# Editing a minibinder against a YCII-related protein

The starting design is a helical minibinder of 63 residues, set against a YCII-related domain-containing protein from an unclassified Caballeronia. All structures and binding effects described here are computed rather than measured, so they may be mistaken.

Target sequence: MLERTLRLLKPAHWADRVGLRLRAVLYRLKSPMYVIHLRYTGALAEIDDALDAHRLYLERQFDAGAFIIAGPQVPRDGGVILAAAMERDRLDAIIAEDPFSQQRLVHYDIIEFKATRLAPGLNLPPSP

Starting binder: PLTERQREDVEVFALLLEVMADEEGFADLSEEDRRIIRDHARRYANNMSPELFARALELLRRR

Backbone model:
């Protein structure tokens, strides 16, 4: 579909009209992705007491496109979140909204990476 | 009505299509930039509803 659509489009020289927007978009598209490892530091009872609020927070971040995958660690000593591409300051702000962060129930280990290889047929949603 | 995220996605996709349609301008970009543009344009094309796809094409016609 993409190649067929491109053949149907009327070419127009874009240098002056789109140059600054293209540079800004490329900067965003080159942003790294992140794996967030949550390691429980509070008692499991405290974690469980905050779990509903944490799940609502996760739902908001999935709806906003900030998180792609999340799940509990096995064994249940923490959790893992795959975050969409963004600037690190934005990621840090999103993490600060987590009820687990606000209650100091977890330690966050963050791995920054570039998604240079994807499984055949896997389509990630576009970066924010 | 579109969400803010959907509107931004449509605008970015339309921009990438405009850039790719100008073969001479696209060829002047670095190989890395061309790869990134192609990869993300393909991701948009594969994940957009037909309605959002059509709105991206409308943006291109309104230059």

Binder helices 1 and 3 supply most of the interface. On helix 1, V12, L15 and V19 cover the target's W14, R21, L22 and V25, while M20 and A21 meet its L6 and L9. On helix 3, I36, I37 and H40 lie against the target's L26, L29 and K30. Helix 4 adds F53 and L60 near the target's N-terminus. Polar links accompany this largely hydrophobic surface, including a salt bridge from binder D33 to target K30.

Each variant is built from the best design so far, called the working design, and compared with it.

## What does R38H do?

Predicted binding is essentially unchanged. In helix 3, the arginine only grazes target L2, whereas histidine settles against it. Other contacts come and go: binder I37 reaches target L22, for example, while binder Y44 leaves target P126. The changes may simply balance, and the edit is not kept.

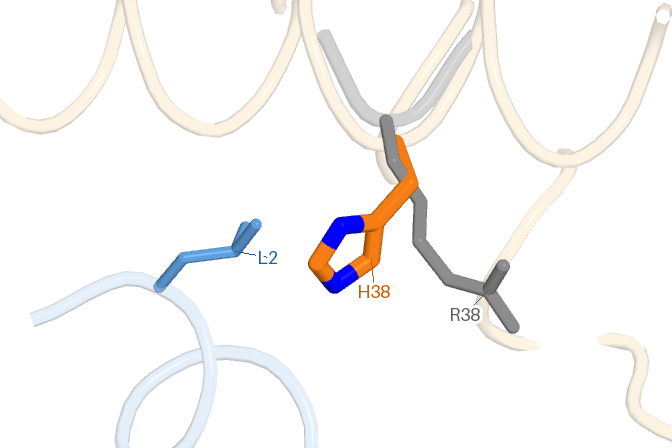
R38H beside target L2, with the old side chain in gray, the new one in orange and the target in blue. Throughout, dashed lines are the polar contacts of just the one model drawn; some don't hold up in repeat predictions, and the text doesn't count them.

## How does R5K+R43W fare?

The pair comes out ahead in the prediction and becomes the working design. In helix 1, R5 hydrogen-bonds to the backbone of target A64 and P126, while K5 rests on target A64 and G65. In helix 3, R43 hardly engages the target, but W43 lies across its L124, P125 and P126 and hydrogen-bonds to N123 and the L124 backbone.

Aromatic rings stack well on prolines, which makes tryptophan a plausible contributor. The pose also shifts, however, and this variant cannot separate the two edits.

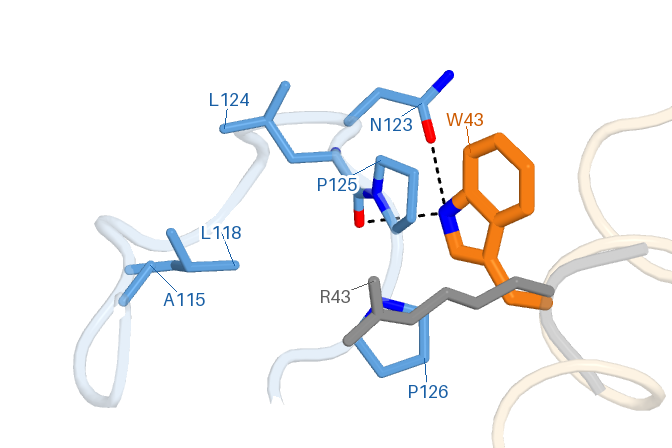
R43W with target A115, L118 and N123 through P126.

## What happens with W43I?

Predicted affinity is lower. Isoleucine still touches target L124 and P126, but gives up P125 and the hydrogen bonds, and the binder shifts. A small, branched hydrocarbon apparently cannot replace a broad ring that also carries a hydrogen-bond donor. W43 stays.

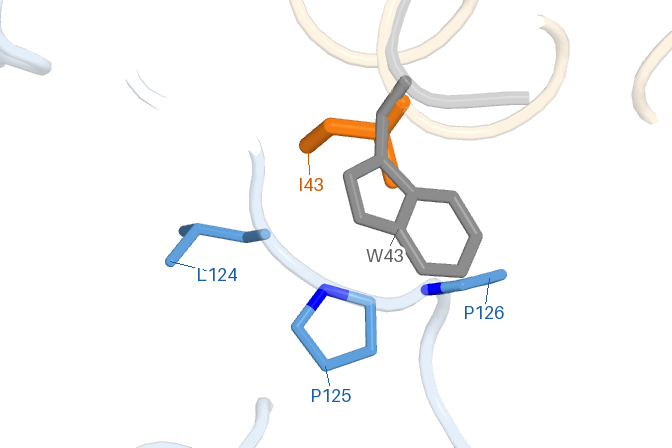
W43I with target L124, P125 and P126, the old binder laid onto the new pose.

## Where does D22L+N47E land?

It draws level in silico. In a binder loop, leucine turns the aspartate's faint contact with target W14 into a fuller hydrophobic one. In helix 3, E47 keeps the asparagine's hydrogen bond to target N123 and also leans against that residue. Elsewhere, binder I37 loses target L22. The closer local contacts bring no net gain, and neither edit is carried forward.

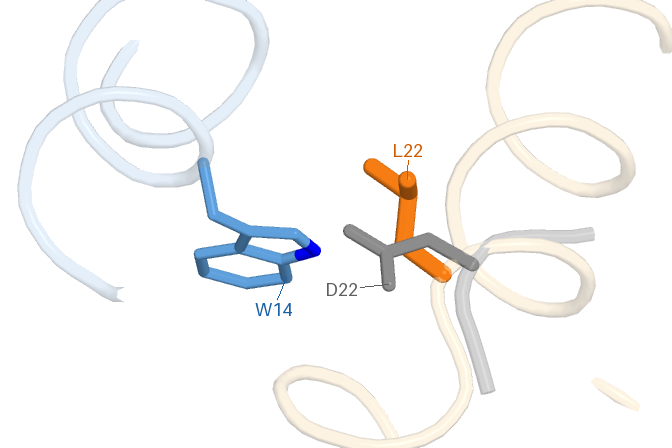
D22L next to target W14.

## What comes of E11N+L29R?

This variant ranks far lower, and the prediction cannot place it reliably on the target. In the working design, E11 on helix 1 only skims target R21, while the binder's loop residue L29 sits against target L22. A charged arginine probably suits that leucine partner poorly, though E11N may share the blame. Both are dropped.

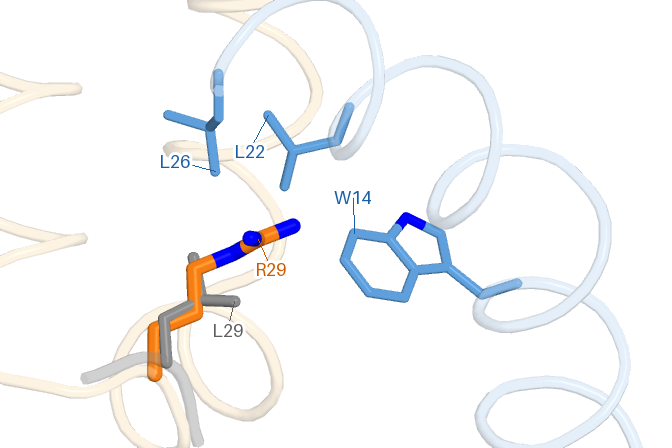
L29R with target W14, L22 and L26, the variant laid onto the earlier design's pose.

## Does V19G change the prediction?

Hardly: predicted binding stays about the same. Valine on helix 1 contacts target L22, whereas glycine, with no side chain, merely brushes target W14, V18 and L22. Binder L29 also loses target L22, while binder E18 gains target V18. The contacts do not explain why the lost packing costs so little. The working design keeps V19.

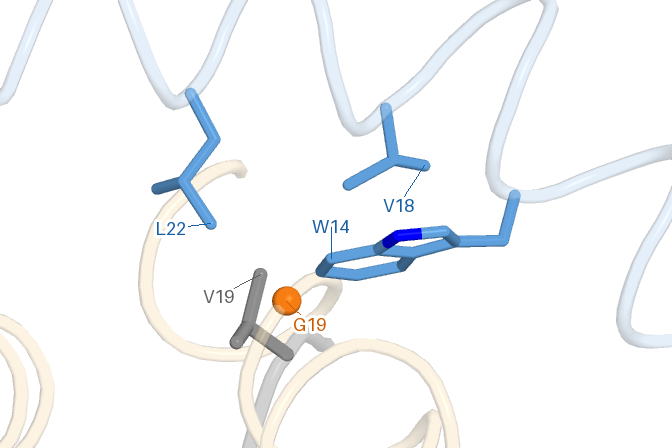
V19G among target W14, V18 and L22.

## What about G25R+H40P?

Predicted binding is sharply reduced, with no dependable pose. G25 in helix 2 lies just within reach of target W14. H40 in helix 3 does more, touching target L29 and P126 and hydrogen-bonding to the P126 backbone. Proline cannot donate that bond and tends to break helices, while arginine needs much more room than glycine. Either could be responsible, and the pair is discarded.

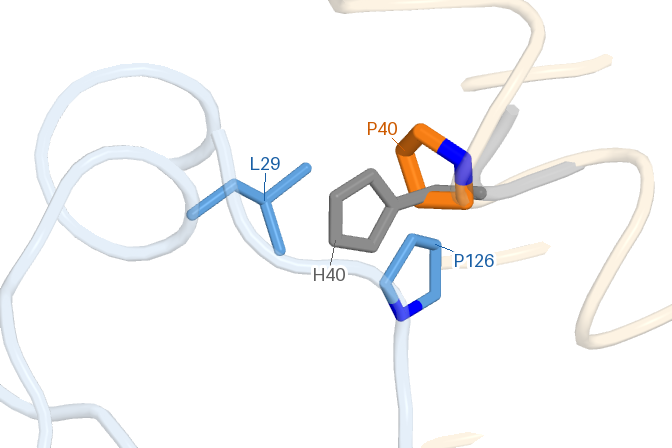
H40P with target L29 and P126, the variant laid onto the earlier design's pose.

## How does K5A+E11S+E18Q compare?

It ranks about even with the working design, which stays as it is. All these edits are on helix 1. A5 loses the lysine's contact with target A64 and G65, S11 loses a marginal one with target R21, and position 18 goes from grazing target R17 and V18 to grazing K30. The binder adopts a different pose, so the tie says little about these positions in the original one.

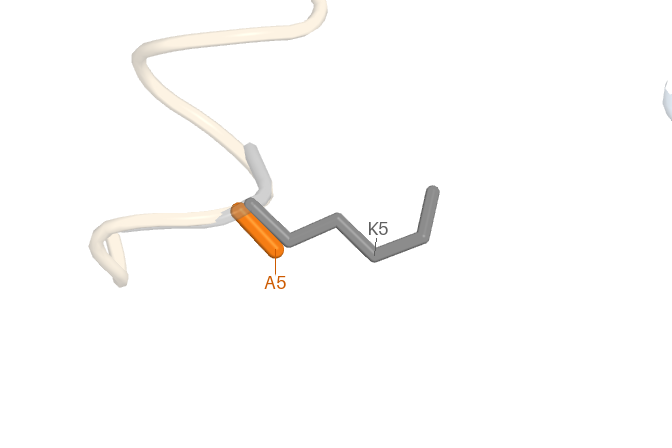
K5A, the old binder laid onto the new pose, with no target residue close enough to draw.

## What does E8R+V12T+D33N do?

It outperforms the working design in silico and takes its place. On helix 1, E8 forms a salt bridge with target R28, whereas R8 lies against R28 and brings its positive charge close to both that residue and target R90. T12 exchanges valine's contact with target V25 for a hydrogen bond to R28. On helix 3, N33 stays against target L26 and replaces the salt bridge to K30 with a hydrogen bond.

Charge alone would suggest a loss. The new packing and hydrogen bonds may compensate, but no single edit can be credited.

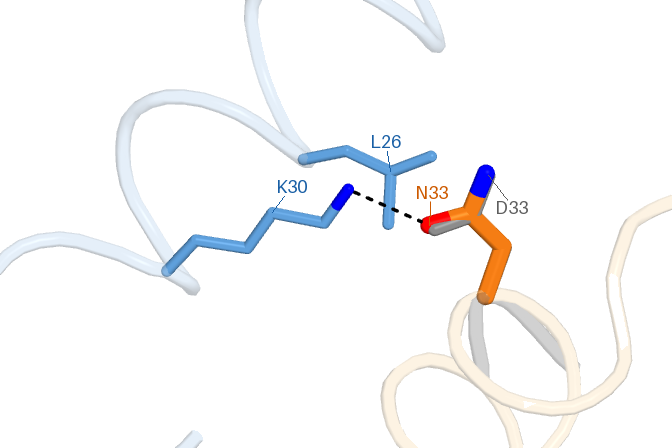
D33N beside target L26 and K30.

## And N33Q?

The variant comes out behind in the prediction. Glutamine has the same amide group on a side chain one carbon longer. It keeps the contact with target L26 but misses the hydrogen bond to K30, and binder D39 also leaves target P126. The shorter asparagine seems to position its amide better and is retained.

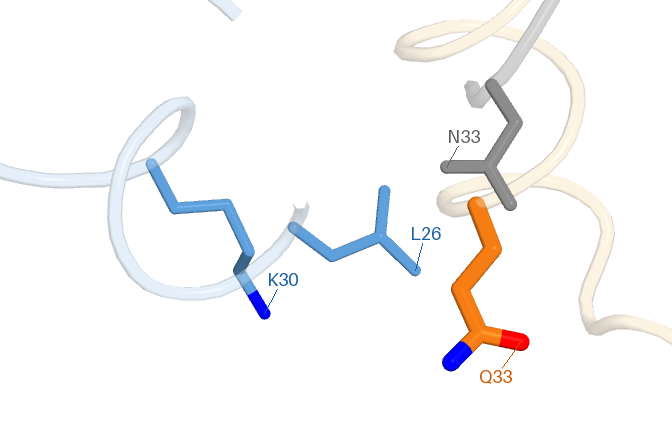
N33Q beside target L26 and K30.

## How does W43M fare?

Methionine underperforms tryptophan in silico. It covers target L124, P125 and P126, but loses N123 and the hydrogen bond to the L124 backbone. Binder H40 also loses its bond to the target P126 backbone. Together with W43I, this suggests that hydrophobicity alone is not enough here and that the ring's size or shape matters. W43 remains.

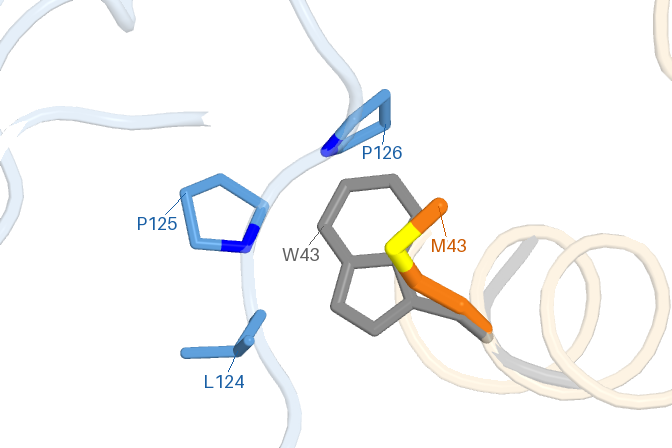
W43M with target L124, P125 and P126, the old binder laid onto the new pose.

## What is the effect of E18D?

Predicted binding is improved, and D18 joins the working design. Shortening this helix 1 side chain preserves its negative charge but moves its salt bridge from target R21 to target R17. Binder E4 and R8 gain contacts with target A64, and binder L15 with target V18, while helix 3 sheds some packing. The new pairing may let helix 1 sit more comfortably.

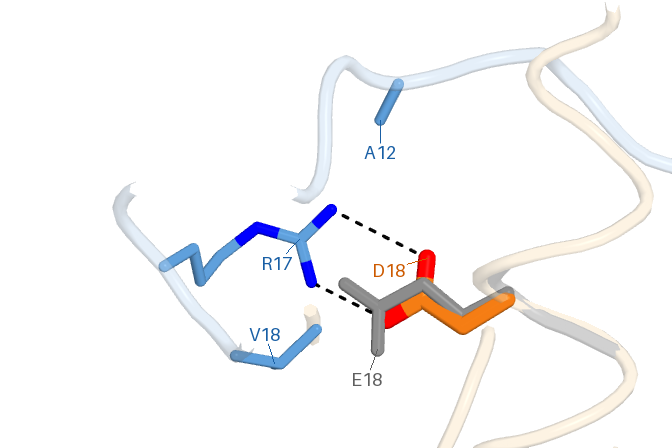
E18D with target A12, R17 and V18, the old binder laid onto the new pose.

## Where does H40R land?

It ranks higher and is carried forward. Histidine touches target L29 and P126 and bonds to the P126 backbone. Arginine keeps target L29 and reaches P125 instead, while binder W43 loses target P126 and its bond to the L124 backbone. A long, flexible side chain may fit well between the target's helix and tail, but the contacts, which are mostly losses, do not explain the gain.

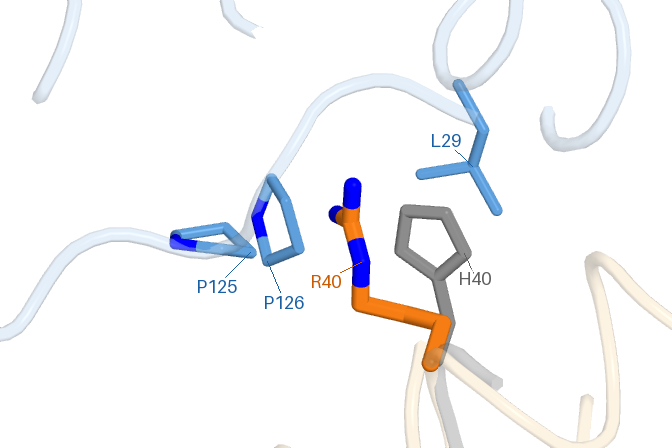
H40R with target L29, P125 and P126.

## What happens with L57I?

Predicted affinity is much lower. Leucine on helix 4 only just reaches target T5, and isoleucine makes no lasting target contact. Binder L29 also slips off target L22. These changes seem too small for so large a drop. Isoleucine branches closer to the backbone, so it may disturb how the binder's own helices fit together. L57 is kept.

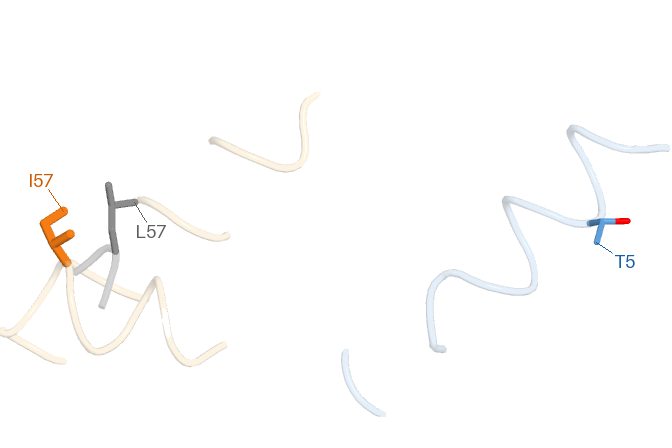
L57I near target T5.

## How does L15G+L60F compare?

It falls far behind in the prediction, which finds no convincing placement for it. L15 on helix 1 spans target V18, R21 and V25, and L60 on helix 4 meets target L9. Glycine removes the first side chain and favors helices poorly, while phenylalanine may be too bulky for the second site. Their effects cannot be separated, and neither is adopted.

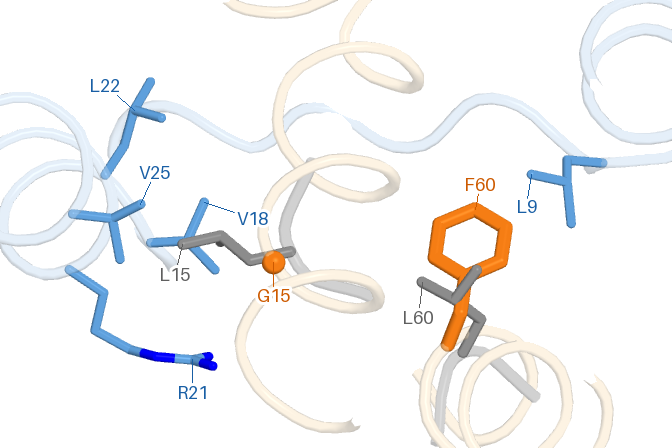
L15G+L60F with target L9, V18, R21, L22 and V25, the variant laid onto the earlier design's pose.

## What comes of K5R+W43F+R62S?

The variant underperforms heavily in silico, and its pose is uncertain. Before the edits, K5 touches target G65 and shares a backbone hydrogen bond with target D63, W43 covers target N123 through P125, and R62 on helix 4 has no regular target partner. A smaller ring at 43 could hurt, in line with the other replacements there, but it is not tested alone. The set is rejected.

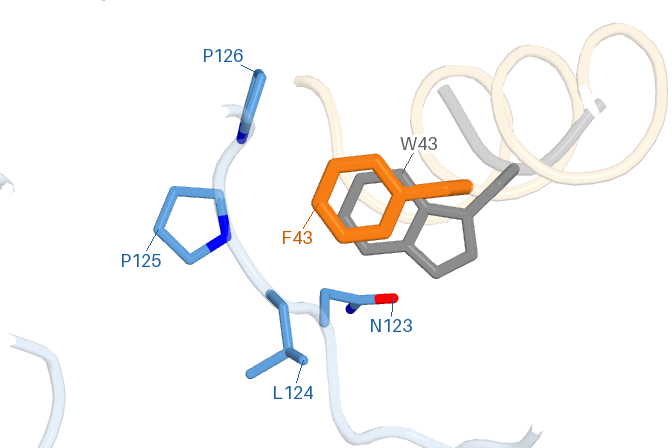
W43F with target N123, L124, P125 and P126.

## What about D22F+A41V+N47H?

Predicted binding is greatly reduced, so the working design stands. In the loop, F22 keeps the aspartate's contact with target W14 but loses A12. On helix 3, V41 loses alanine's contact with target L2, and H47 loses a slight one with target N123. The pose shifts too. Valine may not fit where alanine does, though any of these edits could contribute.

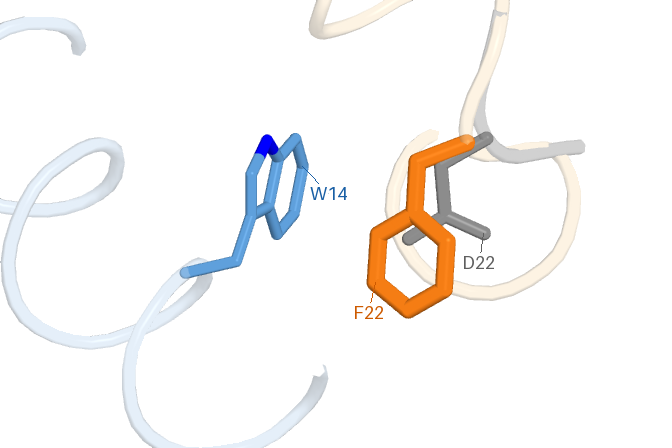
D22F with target W14, the old binder laid onto the new pose.

## What does D22M+R40M+R42W do?

It ranks far lower and yields no trustworthy pose. The edits replace D22, against target A12 and W14, R40, against target L29 and P125, and R42, which skims target L2 from helix 3. Each swaps a charged side chain for a hydrophobic one, so a greasier surface is evidently no guarantee of a better prediction. The cause is unresolved, and none is kept.

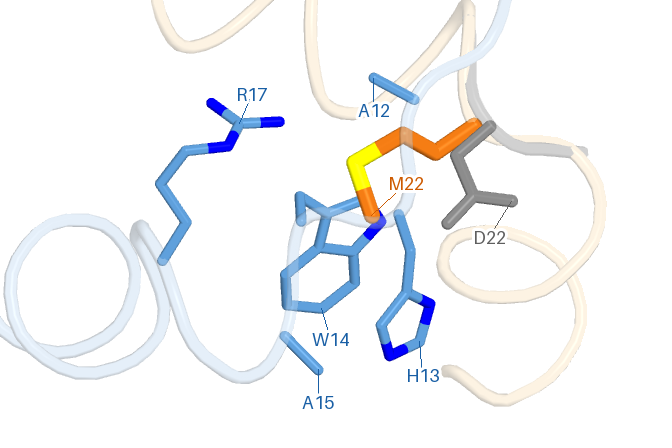
D22M with target A12, H13, W14, A15 and R17, the variant laid onto the earlier design's pose.

## How does M20L+A21I+N33Y fare?

Predicted affinity is far lower, with no reliable arrangement of the complex. In the working design, M20 and A21 on helix 1 meet target L6 and L9, and N33 touches target L26 and hydrogen-bonds to K30. Branched side chains might crowd the first site, and tyrosine might miss the K30 bond as glutamine does. The edits are set aside.

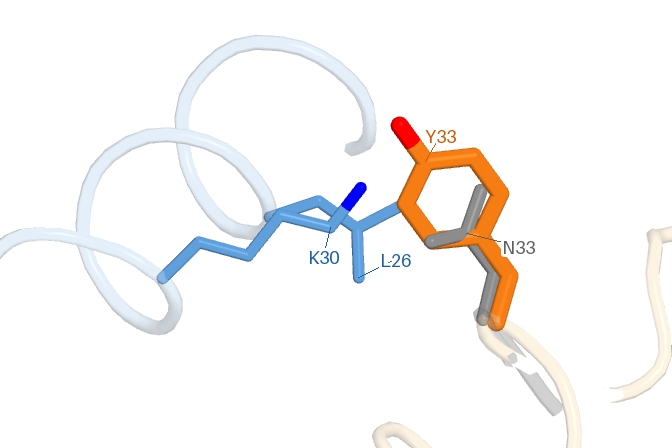
N33Y with target L26 and K30, the variant laid onto the earlier design's pose.

## The design with R5K+E8R+V12T+E18D+D33N+H40R+R43W

These edits make up the best design overall. It comes out far ahead of the start in the prediction, and its interface is modelled with confidence.

Final binder: PLTEKQRRDVETFALLLDVMADEEGFADLSEENRRIIRDRARWYANNMSPELFARALELLRRR

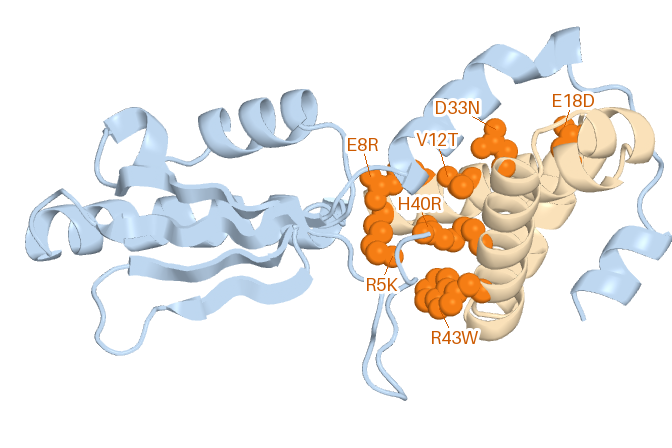
The final complex, with the target in pale blue, the binder in pale orange and side chains that differ from the start as orange spheres.

## What this target wants from a binder

The predictions favor a hydrophobic face against the target's N-terminal helices. Binder L15, V19 and L29 cover the target's W14, V18, L22 and V25, binder I36 and I37 meet its L29 and L26, and binder M20, A21, A41, F53 and L60 line the stretch from its M1 to L9. Not every contact is essential, since V19G is tolerated.

At the target's C-terminal tail, the predictions prefer tryptophan at binder position 43 over isoleucine or methionine, and arginine at 40 over histidine. The ring's broad surface probably matters more than its hydrogen bonds, which the final design lacks. Polar positions appear to need a particular reach: aspartate at 18 for target R17 and asparagine at 33 for target K30 each rank above their longer counterpart. Binder K5 near target G65, and R8 and T12 at target R28, are supported only as parts of combined edits.

The predictions argue against shrinking W43, lengthening D18 or N33, and putting isoleucine at 57, even though that position hardly meets the target. Glycine at 15, arginine at 29, proline at 40 and bulkier side chains at 21, 33 or 41 also call for caution, although each appears only alongside other edits in a variant that ranks far lower.